# Nanobody design against an OmpR/PhoB-type domain-containing protein

Target, an OmpR/PhoB-type domain-containing protein: MASSAFFGERPGARWRPVIDCRTAIARRGALTLMDDPIEILRHGVPMGLSPTETALIALLVRRGRATQGEIAALFADVGSSAAHLSVNIFRIRRKFAAAGAPDPVEVLRGWGLRLRVEPDARGSTSLWIGGSGDIAAGMTR

Starting nanobody, numbered sequentially along the chain: QVQLVESGGGLVQAEGSLRLSCLVSGDVFGIALMGWYRQAPGKQREFVARINSYGDTEYADSVRGRFTISKDNSKKTLYLQMGSLQPEDTAVYYCRLLAARIYWGQGTQVTVSS

All structures and binding outcomes here come from computed models of the interface, not from measurements.

## CDR1 and CDR3 on the target's helical face

The first trial changes I to D at position 31, in the binder's CDR1. According to the structural model, this greatly decreases binding to the target. I31 rests against target E70 and L74, and its backbone hydrogen-bonds to target R62. The variant cannot be placed reliably on the target, so its contacts are unknown. Aspartate plausibly fails because it removes hydrophobic packing and brings a negative charge close to E70. The starting design remains the current lead.

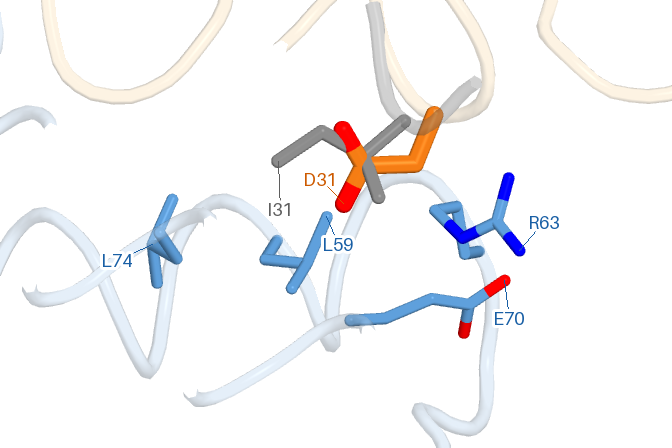
I to D at position 31, overlaid on the earlier pose, with the old side chain in gray, the new one in orange and target L59, R63, E70 and L74 in blue. Here and below, any dashes link polar atoms that lie close in one sampled model; the text goes by what most predictions agree on, which may be fewer bonds.

The next trial combines I to L at position 31 with two CDR3 changes, A to F at position 99 and I to S at position 102. If these changes were made, binding would probably be improved. L31 keeps the contacts with target R62 and E70, though not L74. Where A99 only grazes the target, F99 lies against target A73, L74 and D77. S102 gives up the isoleucine's contact with target I38. The pose shifts, and binder V28 and A100 leave target D77 and V78, respectively. An aromatic ring covering a partly hydrophobic patch is an appealing explanation, but this trial cannot apportion the credit. All three changes pass into the current lead.

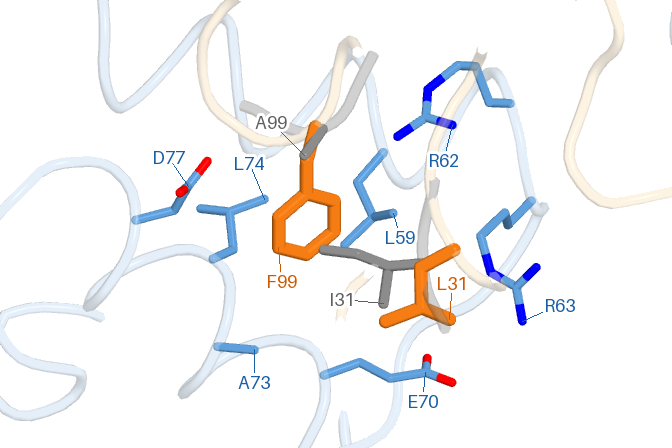
I to L at position 31 and A to F at position 99, with target residues including R62, E70, A73, L74 and D77.

With G changed to S at position 30, the bond with the target is predicted to be about as strong as in the current lead. Either residue at this CDR1 position only brushes target R63, so the added hydroxyl appears to find no useful partner. G30 stays.

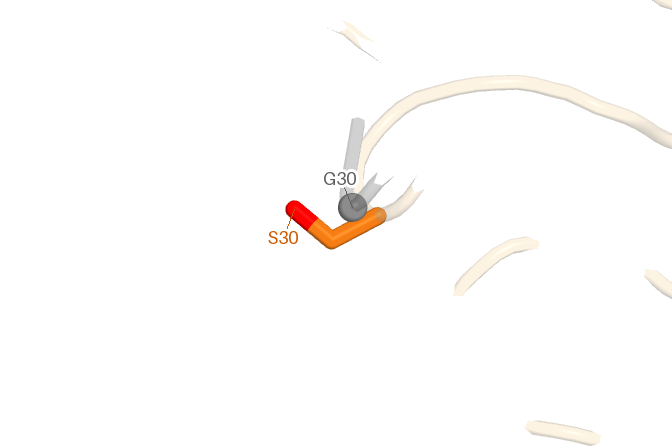
G to S at position 30, with no target residue near enough to draw.

Changing A to Y at position 32 sharply decreases binding, according to the model. Both alanine and tyrosine make only marginal contact with target R62, so the contacts do not explain the loss. The larger ring may disturb the shape of CDR1, and the current lead keeps A32.

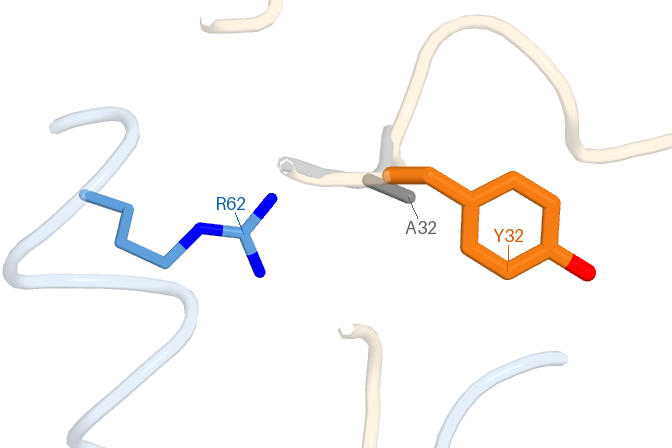
A to Y at position 32 beside target R62, with the old binder overlaid on the new pose.

## CDR3 around target L74 and D77

If Y were changed to F at position 103, binding would probably be severely compromised. Binder Y103 both lies against target D77 and hydrogen-bonds to it. Phenylalanine preserves the packing but has no hydroxyl to offer the carboxylate, and the backbone of binder R101 also loses its hydrogen bond to D77. This suggests that the hydroxyl helps hold a small polar network together. Y103 is retained.

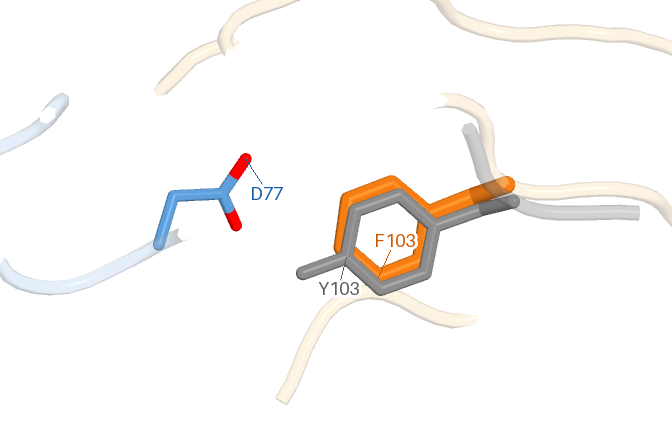
Y to F at position 103, with target D77.

In the variant with Y to K at position 103, the modelled bond with the target is weaker than in the current lead. Lysine could in principle pair with an aspartate, but here it hardly reaches target D77, and both the ring packing and the hydrogen bond go. Binder A100 also loses contact with target L74. Binder R101 gains a hydrogen bond to the D77 backbone, which may be why the loss is milder than with phenylalanine. The change is dropped.

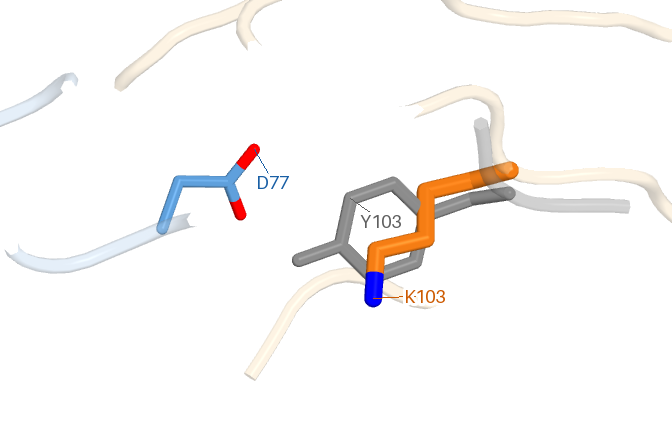
Y to K at position 103, with target D77.

Another trial makes three changes: L to I at position 31, L to R at position 98 and A to L at position 100. The model indicates that together they greatly decrease binding. In the current lead, L31 contacts target R62 and E70, L98 leans on target I38, and A100 fits against target L74 and D77. The variant yields no trustworthy pose for comparison. A charge at a hydrophobic contact or extra bulk at position 100 could be responsible, but neither is tested alone here. None of the three is kept.

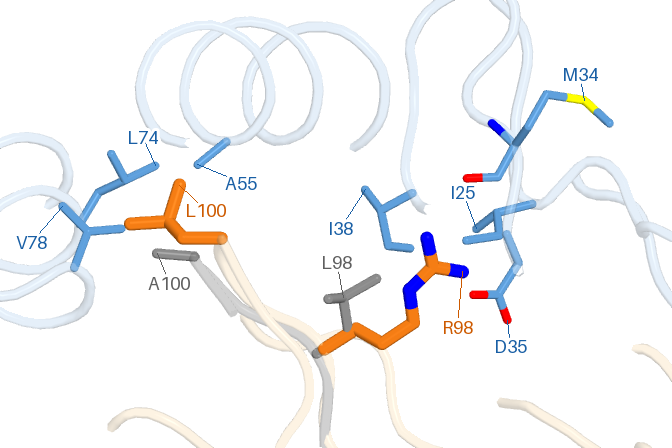
L to R at position 98 and A to L at position 100, overlaid on the earlier pose, with target residues including I25, D35, I38, L74 and V78.

Were A changed to G at position 100, binding would be expected to improve. Glycine gives up the packing against target L74 and D77 while keeping the backbone hydrogen bond to D77. No new contact accounts for the gain. One possibility is that the loop sits so close to the helix that it benefits from losing the methyl group; another is that it needs backbone angles that glycine adopts more easily. G100 joins the current lead.

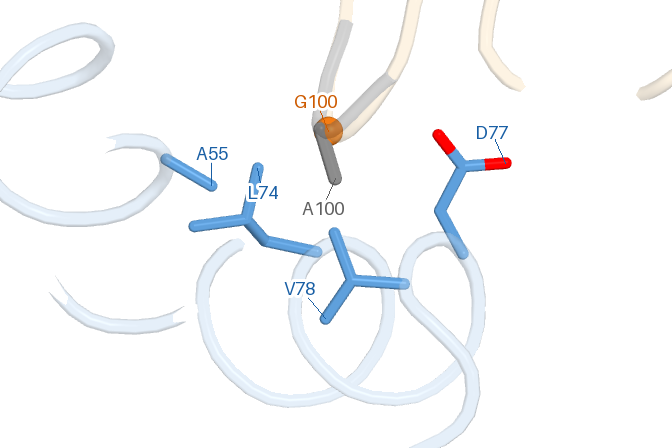
A to G at position 100, with target A55, L74, D77 and V78.

With F changed to E at position 99, the predicted bond is far weaker than in the current lead. The ring that covers target A73, L74 and D77 is gone, and the model finds no dependable placement for the binder. Glutamate probably suits this site poorly because it would put a negative charge near target E70 and D77 while covering little hydrophobic surface. F99 stays.

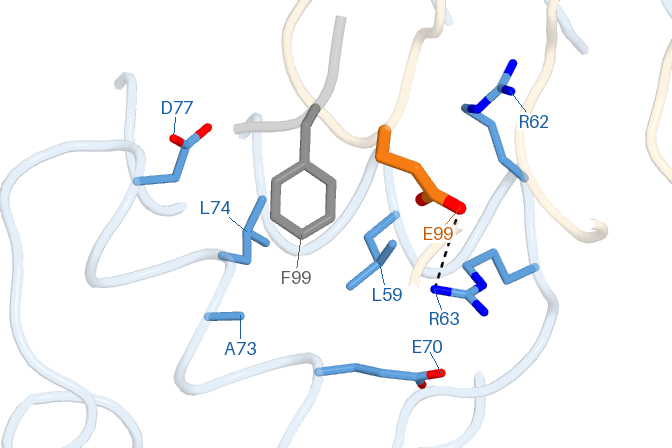
F to E at position 99, with target residues including E70, A73, L74 and D77.

Changing F back to A at position 99 decreases binding, according to the structural model. A99 merely skims target R62, L74 and D77, and the pose shifts. Binder V28, F47 and S53 gain packing against target D77, G131 and R63, respectively. Meanwhile binder L33 and E58 leave target I25 and G130, and binder Y37 loses a hydrogen bond to target D35. This reversal isolates position 99 and indicates that the ring itself contributes. The loss is smaller than with glutamate, consistent with an added penalty for negative charge. The current lead is unchanged.

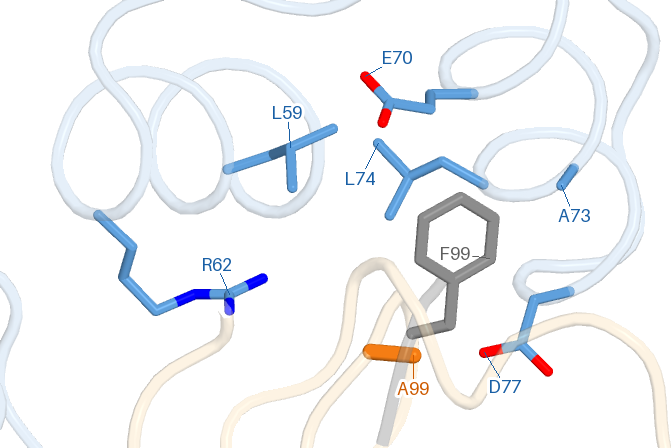
F to A at position 99, with target L59, R62, E70, A73, L74 and D77.

If Y were changed to L at position 103, binding would probably be compromised. Leucine makes no lasting contact with the target, whereas tyrosine both packs and hydrogen-bonds at target D77. Binder F99 picks up target L59, and binder R101 gains a hydrogen bond to the D77 backbone, as it does in the lysine variant. These gains may soften the loss, but Y103 stays in the current lead.

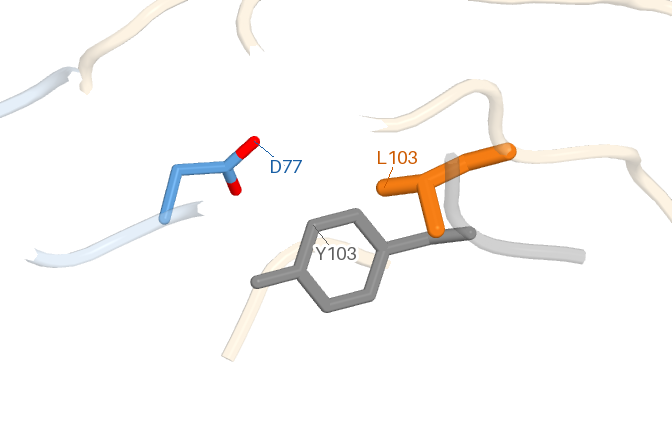
Y to L at position 103, with target D77.

## The loops facing target R62, R63 and D77

In the variant with L to K at position 31, the computed bond is much weaker than in the current lead. K31 still lies against target E70 but forms no salt bridge with it, and its backbone no longer hydrogen-bonds to target R62. The backbone of binder F99 bonds to R62 instead, and binder F47 meets target G131, without making up the difference. With target R62 and R63 nearby as well as E70, a charge of either sign may meet repulsion here. L31 is retained.

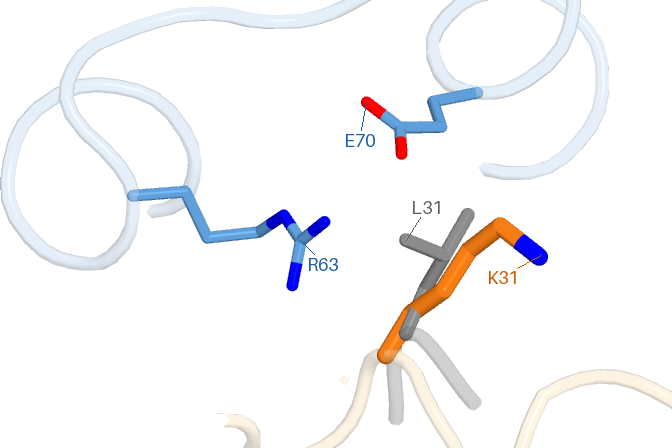
L to K at position 31, with target R63 and E70.

The following trial changes S to R at position 53, R to G at position 101 and Y to W at position 103. In the model, this combination greatly decreases binding. The binder takes a different pose, in which R53 trades the serine's hydrogen bond to target R63 for a salt bridge with target D35 and packing against I38. Positions 101 and 103 both leave target D77: G101 grazes target L49, and W103 rests on target P51. The new salt bridge seems a poor exchange for the original anchors, although no single change can be blamed. All three are discarded.

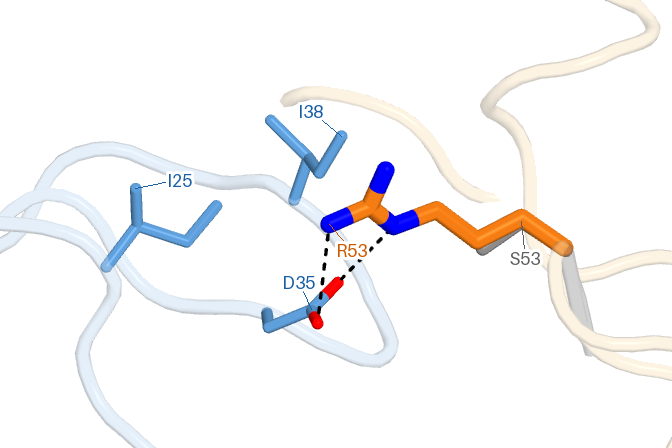
S to R at position 53, with target I25, D35 and I38 and the old binder overlaid on the new pose.

A change of G to F at position 100 would probably compromise binding severely. G100 brings its backbone close enough to hydrogen-bond to target D77, while the phenylalanine variant has no reliable modelled position. The ring probably has no room against the helix. That reading fits the preference for glycine over alanine and is compatible with the poor result of the combination containing L100. G100 stays.

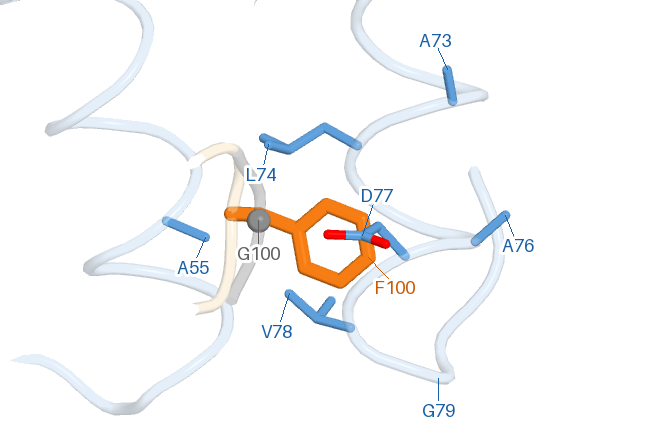
G to F at position 100, overlaid on the earlier pose, with target residues including A55, L74, D77 and V78.

## CDR2 and CDR1 beside the target's strands

With N changed to S at position 52, in CDR2, the bond with the target is predicted to be stronger than in the current lead. N52 scarcely meets target I129, whereas the smaller serine settles against it. Binder F47, in the framework, gains contact with target G131, and binder F99 with target L59, although binder Y37 loses its hydrogen bond to target D35. The shorter side chain may let this face of the nanobody sit closer to the strand. S52 is carried forward.

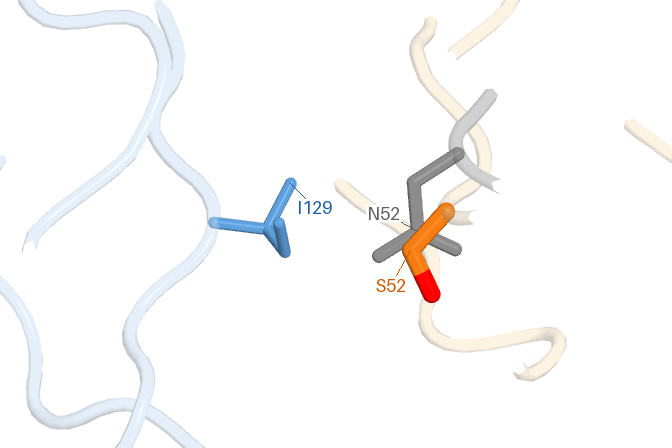
N to S at position 52, with target I129.

A further trial changes L to Y at position 31, L to F at position 33 and S to R at position 53. According to the structural model, these greatly decrease binding. In the current lead, L31 contacts target R62, R63 and E70, L33 sits against target I25 and R62, and S53 hydrogen-bonds to target R63. The variant cannot be positioned with any certainty. All three replacements are larger, and arginine adds positive charge near R63, so crowding or repulsion is plausible, but their effects cannot be separated. The changes are not kept.

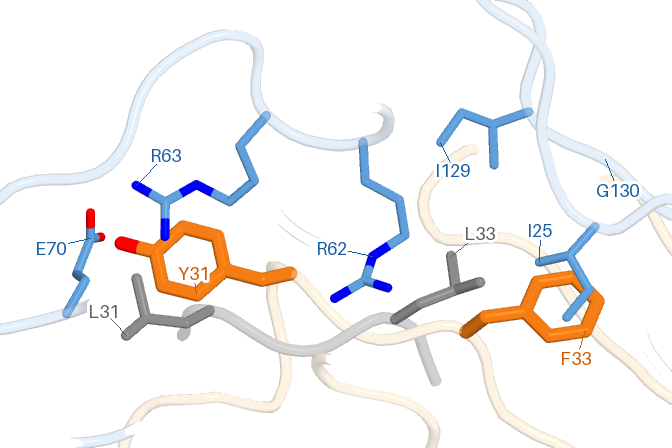
L to Y at position 31 and L to F at position 33, overlaid on the earlier pose, with target residues including I25, R62, R63 and E70.

## The whole interface

The best design overall carries I to L at position 31, N to S at position 52, A to F at position 99, A to G at position 100 and I to S at position 102. Its interface is modelled with confidence, and it is predicted to bind far better than the starting nanobody.

Its sequence: QVQLVESGGGLVQAEGSLRLSCLVSGDVFGLALMGWYRQAPGKQREFVARISSYGDTEYADSVRGRFTISKDNSKKTLYLQMGSLQPEDTAVYYCRLLFGRSYWGQGTQVTVSS

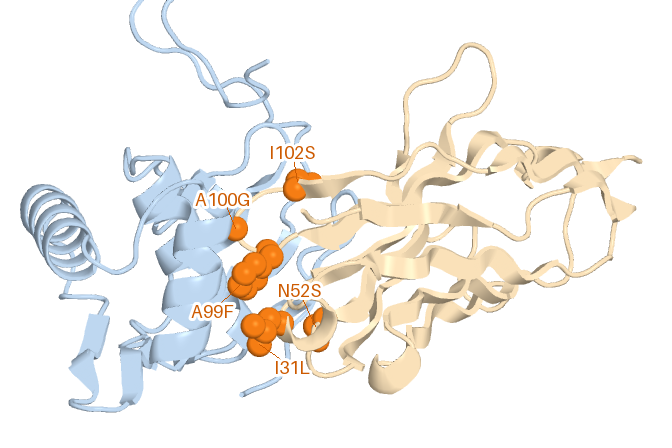
The whole final complex, with the target in pale blue, the binder in pale orange and the side chains that differ from the start as orange spheres.

The predictions favor a binder whose CDR3 closes around target D77. That means phenylalanine at position 99 to cover target L59, A73 and L74, glycine at 100, backbone hydrogen bonds from 100 and 101, and tyrosine at 103 to supply both a ring and a hydroxyl. They also favor an uncharged aliphatic residue such as leucine at position 31 and a small serine at 52, against target I129.

Other modelled contacts support these, though none is tested by a single change. Binder S53 and Y54 hydrogen-bond to target R63, and binder R96 pairs with target D35. Binder L33 and L98 give hydrophobic packing against target I25, while binder F47, R50 and E58 line the target from I129 to G131.

The predictions disfavor charge at position 31, tyrosine at 32, an acidic or very small residue at 99, bulk at 100 and replacement of the tyrosine at 103. They also caution against adding a lysine simply because an acidic target residue is close by.